# Mutating an antibody Fv against the sulfur carrier protein ThiS

The target, ThiS from Gammaproteobacteria: MEVLVNGETKQVSSDTLQSLLKELAFEGDFAVAVNSEFVPRSLYAEQAIQSGDQIDVLSPIAGG

The starting Fv: VH: EVQLVQSGAEVKKPGESLKISCKGSGYSDDSPGFAWVRQMPGKGLEWMGMILEEYGATRYSPSFQGQVTISADKSITTAYLQWSSLKASDTAMYYCARGLGSAVLQLQYWGQGTLVTVSS VL: DIVMTQTPLSSPVTLGQPASISCRSSQSLVNSNGTNLLSWLQQRPGQPPRLLIYKASNRVSGVPDRFSGSGAGTDFTLKISRVEAEDVGVYYCMQGFTSSATFGGGTKVEIK

Computed backbone of the complex, before any changes:
């Protein structure tokens, strides 16, 4: 499926936020919003991902 | 109920450092963090960046990346905006803002502003 | 960065008459759920900004119903059905797409 990650189109096979973050190799402490709604870390495994979803990953301190 | 109280006005000289603060209170649930907004005299609003204090996660506007540091102390629900070396062009009103619930950049709550004047 | 273009720069209106403010983005602001990530802010003279409208058309609780937002994609409008004296100020659109923000240049509403 195809999703937007930080504004870039990515082809992914994952259907949950947790698996998507692992597939794309995000590491460290980050915050995530799906379709402009913040998702607590405790809910990553339960957050479904659909084609066309907008995934925003905010990294610590490094800035972007 | 929710309040954002900013530190007082500052008068500085070019080259000096400065750290201003924004303290939130009445905060009860999932926080979308703090945003910082600049308004130069007689000009419009400029988004500088944001911090999600619970996570220490930041995002900066490209125009401000490397120009300022946004930080927070989540134990006292306080965000900071910091310059290592002020310029005269940093003279502006600086606002902090906070979103509502889990919605990113839905900036419902605003501080009163901190006027920073940088002149020789 | 997404550029937000706001017109008019100044909108002098007669008390009780409507005002209409336009905002155009350089990119579509619609996400996969069909949500338009566009906000409208009001800044009264000498005051901090205040959120009026979020997600293009949703009024914040406590905002009078004479304020309405509409539009989609790249073109958005804020309307004030009957301008009151307290509506004087500068209005800004703001995009929040990809958890990054930019503002329009502002529209000054004033009573003539």
């Amino acid at each position: 499926m195809e999703v937007l990650v930080n504004g870039e189109t990515k082809q992914v096979s994952s259907d949950t936020l947790q698996s998507l973050l692992k597939e794309l190799a995000f590491e460290g402490d980050f915050a995530v919003a799906v379709n402009s709604e913040f998702v607590p870390r405790s809910l990553y495994a339960e957050q479904a991902i659909q084609s066309g979803d907008q995934i925003d990953v905010l990294s610590p301190i490094a800035g972007g | 109920e929710v309040q954002l109280v900013q530190s007082g006005a500052e008068v500085k000289k070019p080259g000096e450092s400065l750290k201003i603060s924004c303290k939130g209170s009445g905060y009860s649930d999932d926080s979308p963090g703090f945003a910082w907004v600049r308004q130069m005299p007689g000009k419009g609003l400029e988004w500088m960046g944001m911090i999600l204090e619970e996570y220490g996660a930041t995002r900066y506007s490209p125009s401000f990346q490397g120009q300022v540091t946004i930080s927070a102390d989540k134990s006292i629900t306080t965000a900071y905006l910091q310059w290592s070396s002020l310029k005269a062009s940093d003279t502006a009103m600086y606002y902090c803002a906070r979103g509502l619930g889990s919605a990113v950049l839905q900036l419902q709550y605003w501080g009163q502003g901190t006027l920073v004047t940088v002149s020789s | 960065d997404i550029v937000m273009t706001q017109t008019p720069l100044s909108s002098p209106v007669t008390l009780g008459q409507p005002a209409s403010i336009s905002c155009r983005s350089s990119q579509s602001l619609v996400n996969s759920n069909g949500t338009n990530l566009l906000s409208w802010l009001q800044q009264r003279p000498g005051q901090p900004p205040r959120l009026l409208i979020y997600k293009a058309s949703n009024r914040v609780s406590g905002v009078p119903d004479r304020f309405s937002g509409s539009g989609a994609g790249t073109d958005f409008t804020l309307k004030i059905s009957r301008v009151e004296a307290e509506d004087v100020g500068v209005y800004y659109c703001m995009q929040g797409f990809t958890s990054s923000a930019t503002f329009g240049g502002g529209t000054k509403v004033e009573i003539k």

The heavy-chain CDR-H2 loop lies against target Ala31, Phe38 and the strand bearing Leu58, while CDR-H3 follows the target loop from Ser36 to Phe38. The light chain meets a polar patch that includes target Asn35, Asp53 and Asp56. Numbering is sequential along each chain.

All structures and binding effects here are computed rather than measured. Each mutant is compared with its parent, the best design so far.

1. Is heavy-chain A103G deleterious to binding? No, it is predicted to be neutral. Ala103 in CDR-H3 only grazes target Ser36 and Glu37, and glycine makes a backbone hydrogen bond to Glu37. The methyl group seems to contribute little, and the new bond brings no evident gain. The parent stays.

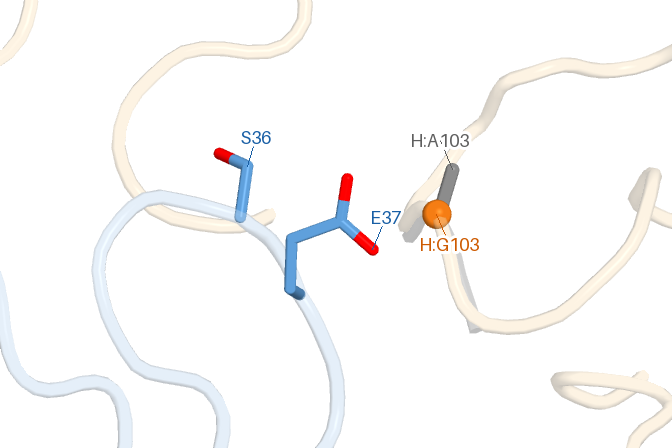
Heavy-chain A103G, with the old side chain gray, the new one orange, and target Ser36 and Glu37 blue. In every panel, a dashed line is a polar contact in that particular model; the text follows the consensus of the predictions, so the two can differ.

2. Is heavy-chain A57R likely to make the Fv stickier toward ThiS? No, it is predicted to be less sticky. Ala57 in CDR-H2 rests against target Leu58. A long, charged arginine may not fit there, but the mutant cannot be placed reliably, so its contacts are unknown. Alanine stays.

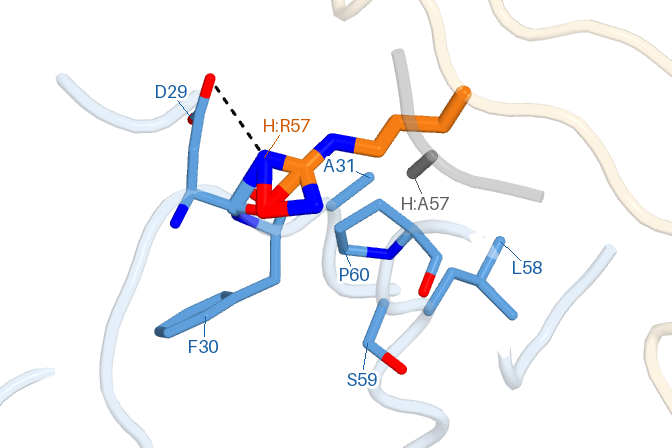
Heavy-chain A57R with target Phe30, Ala31 and Leu58.

3. Which word suits the predicted binding of heavy-chain R59D, stronger or weaker? Weaker. Arg59 in CDR-H2 hydrogen-bonds to target Asn6 and the Val57 backbone, and lies against Leu58. The mutant's structure is uncertain, but aspartate plausibly lacks the reach and donors for those bonds, and would bring negative charge near target Asp56. Arginine is retained.

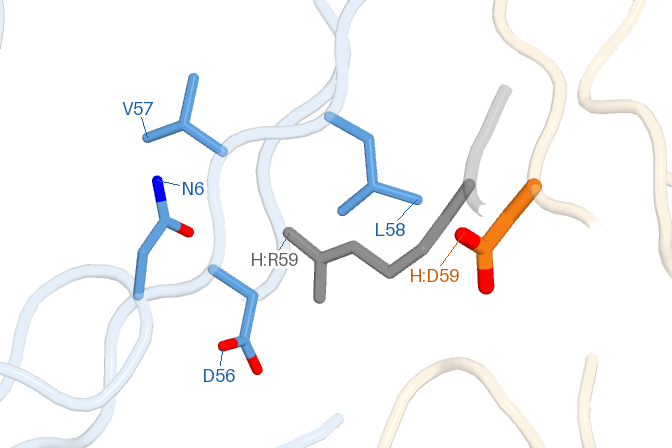
Heavy-chain R59D with target Asn6, Asp56, Val57 and Leu58.

4. Could heavy-chain Y55W give the Fv a tighter hold? No, a looser hold is predicted. Tyr55 in CDR-H2 leans on target Ala31 and Arg41. Tryptophan's larger ring may be hard to accommodate, though there is no dependable model of the mutant complex to confirm it. Tyrosine stays.

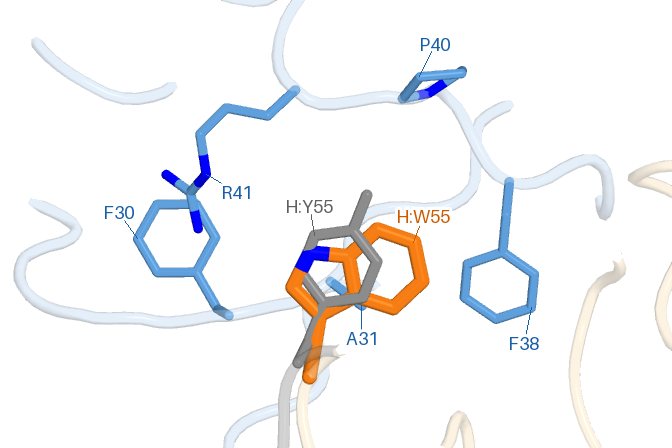
Heavy-chain Y55W with target Ala31, Phe38 and Arg41.

5. Is the heavy-chain L52I mutant a stronger or weaker binder than the parent? Stronger, as modelled. Leu52 in CDR-H2 touches target Phe38, whereas isoleucine reaches Ala31 too. Heavy-chain Tyr55 also gains a hydrogen bond to the target Arg41 backbone. Branching nearer the main chain probably fits this hydrophobic patch better without adding bulk. This mutant becomes the parent.

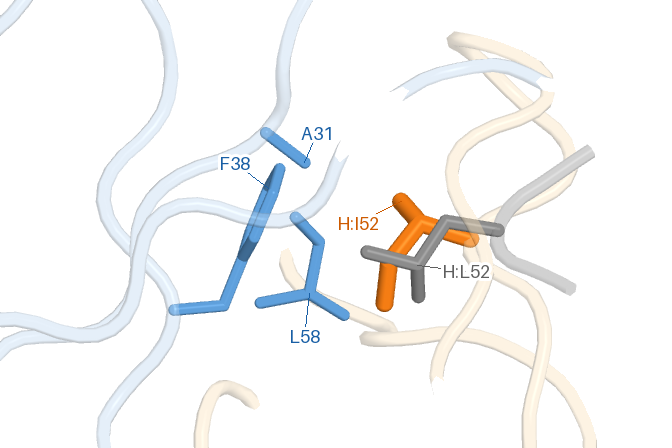
Heavy-chain L52I with target Ala31, Phe38 and Leu58.

6. How does heavy-chain A103N fare compared with the parent? It is predicted to fare worse. In this parent, the Ala103 backbone hydrogen-bonds to target Glu37; asparagine both bonds to and presses against that glutamate. Light-chain Lys55 loses its salt bridge to it, and target Phe38 trades contact with heavy-chain Val104 for heavy-chain Pro32. Engaging target Glu37 this way may unsettle the neighbors, and the mutation is set aside.

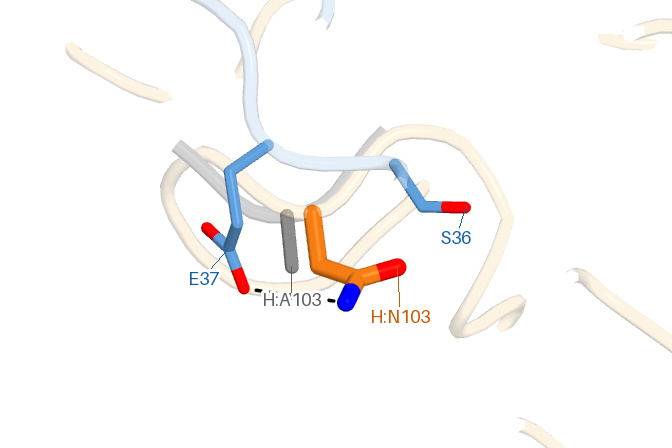
Heavy-chain A103N with target Ser36 and Glu37.

7. Is heavy-chain Y55I deleterious to binding? Yes, it is predicted to be. Tyr55 contacts target Ala31, Phe38 and Arg41 and bonds to the Arg41 backbone, while isoleucine settles against target Asp29, Phe30 and Ala31. Heavy-chain Met50 and Ala57 lose touch with target Leu58 and Ala31 respectively, and light-chain Ser99 loses its backbone bond to target Asp56. Tyrosine's reach and hydroxyl both appear useful, and it stays.

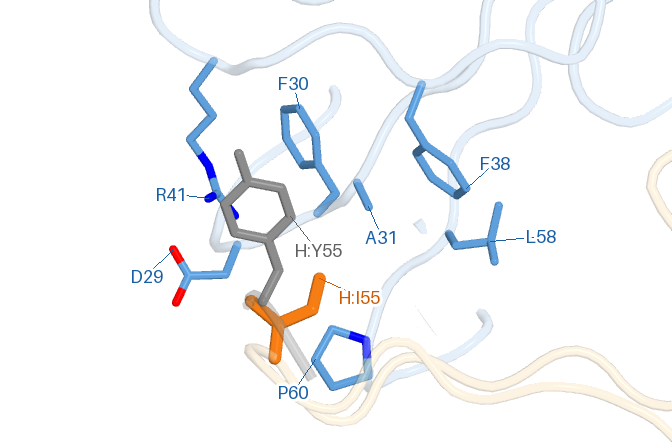
Heavy-chain Y55I with target Asp29, Phe30, Ala31, Phe38 and Arg41.

8. Is heavy-chain I52F likely to make the Fv stickier? No, it is expected to be less sticky. Phenylalanine keeps isoleucine's contacts with target Ala31 and Phe38 and adds Leu58, so the contacts alone do not explain the decline. Shape may matter more here than hydrophobic area. Isoleucine remains.

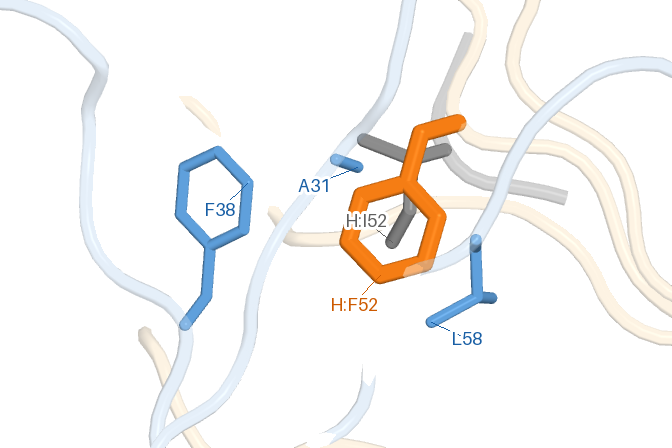
Heavy-chain I52F with target Ala31, Phe38 and Leu58.

9. Which word fits the modelled binding of heavy-chain S102Y, stronger or weaker? Weaker. Ser102 in CDR-H3 hydrogen-bonds to target Glu37 and pairs backbones with Phe38. Tyrosine keeps the pairing but exchanges the Glu37 bond for packing against target Phe38 and Pro40. Heavy-chain Tyr55 also loses its bond to target Arg41, suggesting that the rigid ring disturbs its surroundings. The parent is unchanged.

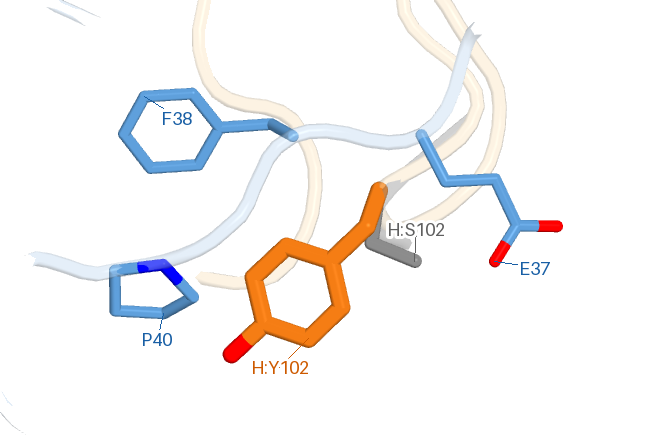
Heavy-chain S102Y with target Glu37, Phe38 and Pro40.

10. Could heavy-chain T58A tighten the hold on ThiS? No, the computed hold is looser. Alanine preserves this CDR-H2 residue's backbone bond to target Ser59 and adds contact with Ile61. Heavy-chain Pro32 now meets target Phe38, but heavy-chain Val104 stops packing against target Ser36, and light-chain Ser99 loses its backbone bond to target Asp56. Threonine favors extended backbones and may help align the interface. It stays.

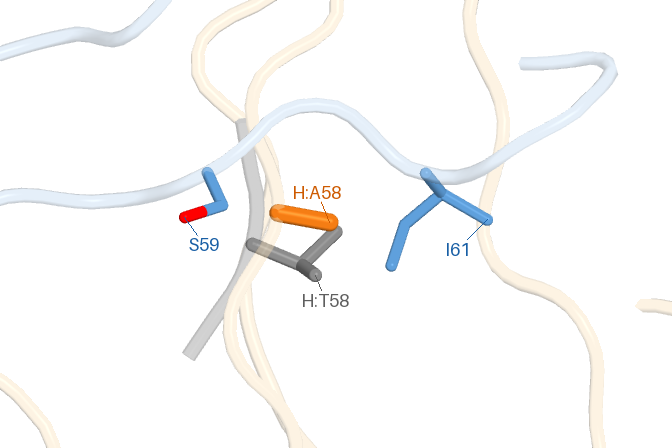
Heavy-chain T58A with target Ser59 and Ile61.

11. Is the light-chain S99V mutant a stronger or weaker binder than the parent? Stronger, by prediction. Ser99 in CDR-L3 bonds to target Asp56 through both backbone and side chain. Valine keeps the backbone bond and the packing there, and also reaches target Leu58. That nonpolar contact seems to outweigh losing the hydroxyl bond, the light-chain Lys55 salt bridge to target Glu37, and the light-chain Phe97 contact with target Gln54. This mutant becomes the parent.

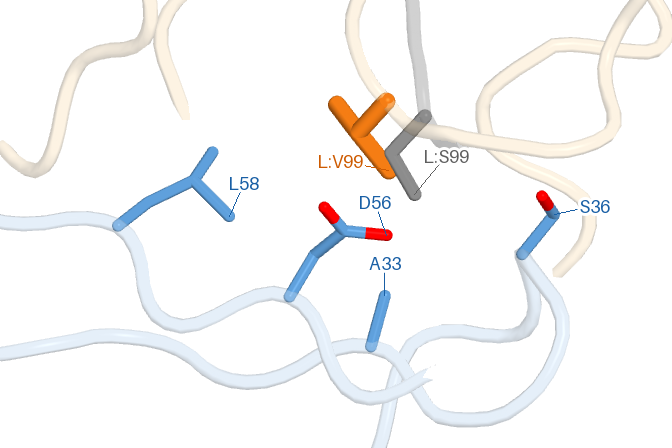
Light-chain S99V with target Ala33, Ser36, Asp56 and Leu58.

12. Briefly, how does light-chain T35I fare compared with the parent? About equally, as modelled. Neither threonine nor isoleucine at this CDR-L1 position makes lasting contact with ThiS, so the added hydrophobic surface probably has no partner. The parent stays.

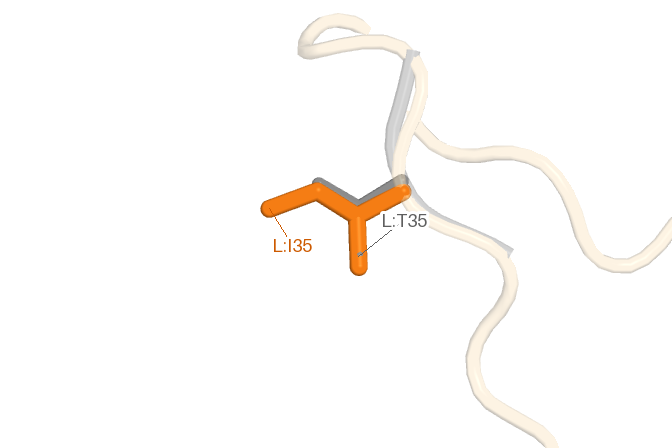
Light-chain T35I, with no target residue near enough to draw.

13. Are heavy-chain I52F, A57V, T58A and A103G together deleterious? Yes, predicted binding is far weaker. Phe52 adds target Leu58, Val57 trades target Ala31 for Pro60, and Ala58 loses threonine's hydrogen bonding to target Ser59. Heavy-chain Met50 leaves target Leu58, while heavy-chain Tyr55 and Arg59 lose their bonds to target Arg41 and Asn6. In return, heavy-chain Gly103 and light-chain Lys55 engage target Glu37, and light-chain Phe97 engages target Gln54. A poorly seated CDR-H2 is a plausible cause, although no single mutation can be blamed for the size of the drop. None is kept.

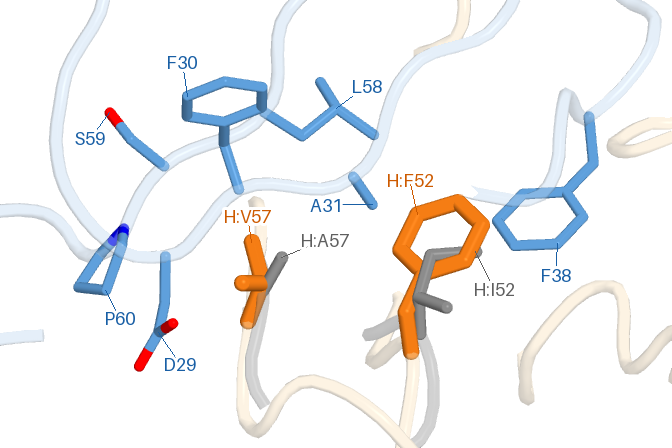
Heavy-chain A57V and I52F with target Phe30, Ala31, Phe38, Leu58 and Pro60.

14. Are heavy-chain D29L, S102K and A103N with light-chain L37Q likely to make the Fv stickier? Yes, it is predicted to be stickier. Heavy-chain position 29, in CDR-H1, has no persistent target contact before or after. Lys102 keeps the backbone pairing with target Phe38 but loses serine's bond to Glu37. Asn103 rests against target Ser36, which alanine only brushes, while heavy-chain Val104 loses its packing against target Ser36 and Phe38. In CDR-L1, Gln37 turns leucine's glancing contact into a hydrogen bond to the target Asn35 backbone. Polar side chains may suit this loop, and lysine may complement its negative charge, but the credit cannot be divided. A103N alone is unfavorable in an earlier parent, so its effect is either context-dependent or outweighed here. All four mutations carry forward.

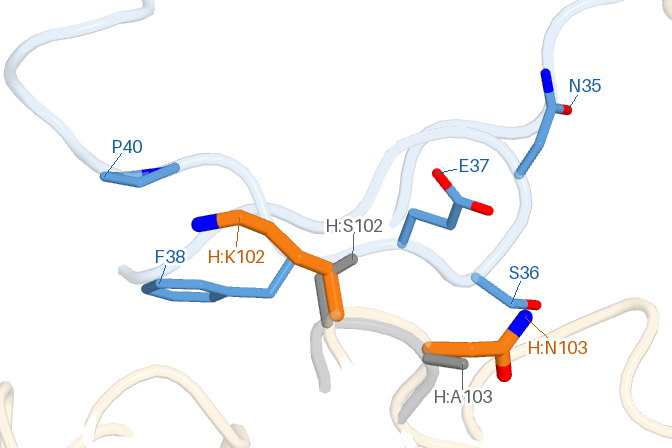
Heavy-chain S102K and A103N with target Asn35, Ser36, Glu37 and Phe38.

15. Which word suits the predicted binding of heavy-chain G56D, stronger or weaker? Neither; it is about equal. Aspartate retains this CDR-H2 glycine's backbone bond to target Ile61, and both it and heavy-chain Thr58 now lie against that residue. The extra contact apparently adds little, and glycine stays.

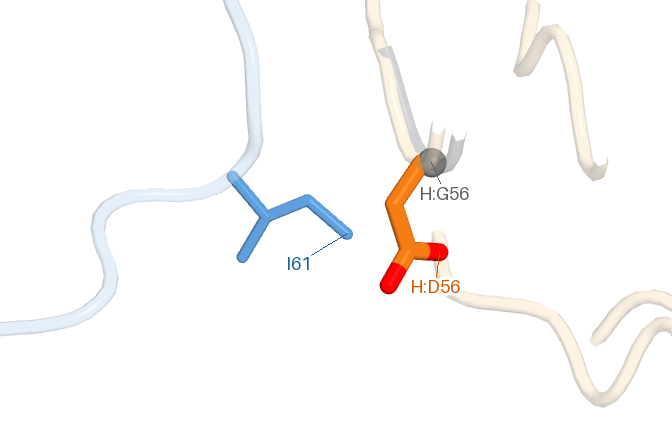
Heavy-chain G56D with target Ile61.

16. Could heavy-chain G56S give a tighter hold? No, the modelled hold stays similar. Serine loses glycine's backbone bond to target Ile61 and only skims Pro60, which suggests that this bond is dispensable. The parent is retained.

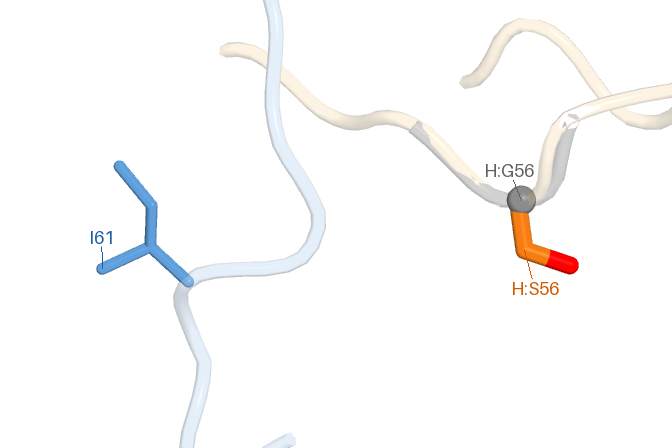
Heavy-chain G56S with target Ile61.

The best design is mutant 14, predicted to bind far better than the start, with a confidently modelled interface. It carries heavy-chain D29L, L52I, S102K and A103N, and light-chain L37Q and S99V.

Its sequence: VH: EVQLVQSGAEVKKPGESLKISCKGSGYSLDSPGFAWVRQMPGKGLEWMGMIIEEYGATRYSPSFQGQVTISADKSITTAYLQWSSLKASDTAMYYCARGLGKNVLQLQYWGQGTLVTVSS VL: DIVMTQTPLSSPVTLGQPASISCRSSQSLVNSNGTNQLSWLQQRPGQPPRLLIYKASNRVSGVPDRFSGSGAGTDFTLKISRVEAEDVGVYYCMQGFTVSATFGGGTKVEIK

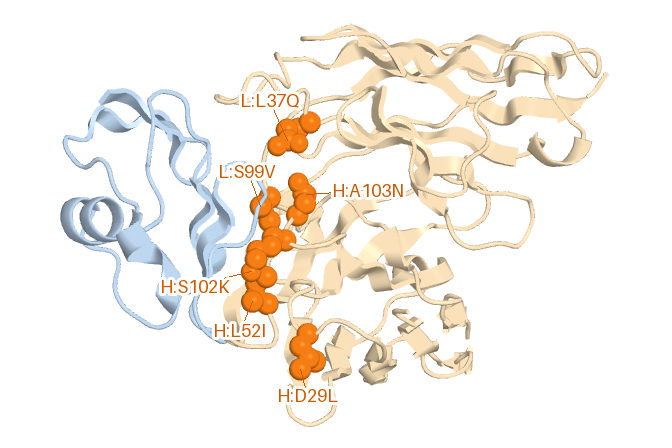
The final complex, with ThiS pale blue, the Fv pale orange, and side chains that differ from the start as orange spheres.

The predictions favor closely fitted nonpolar cover for target Ala31, Phe38 and Leu58, with isoleucine at heavy-chain 52 and a small alanine at heavy-chain 57. Around these, they favor heavy-chain Tyr55 reaching the target Arg41 backbone, heavy-chain Thr58 pairing with target Ser59, and heavy-chain Arg59 bonding to target Asn6 and Val57 and forming a salt bridge with Asp56. At light-chain 99, valine is preferred to serine and preserves the backbone bond to target Asp56.

Along the target loop from Asn35 to Phe38, the favored design makes backbone bonds through heavy-chain 102 and 104. Its polar heavy-chain Lys102 and Asn103 and light-chain Gln37 are supported only as a set, together with heavy-chain Leu29. Heavy-chain 56 and light-chain 35 tolerate the mutations tried, without benefit.

On the heavy chain, the predictions argue against phenylalanine at 52, tryptophan or isoleucine at 55, arginine at 57, alanine at 58, aspartate at 59 and tyrosine at 102. They appear to reward fit and a well-seated CDR-H2 more than added bulk.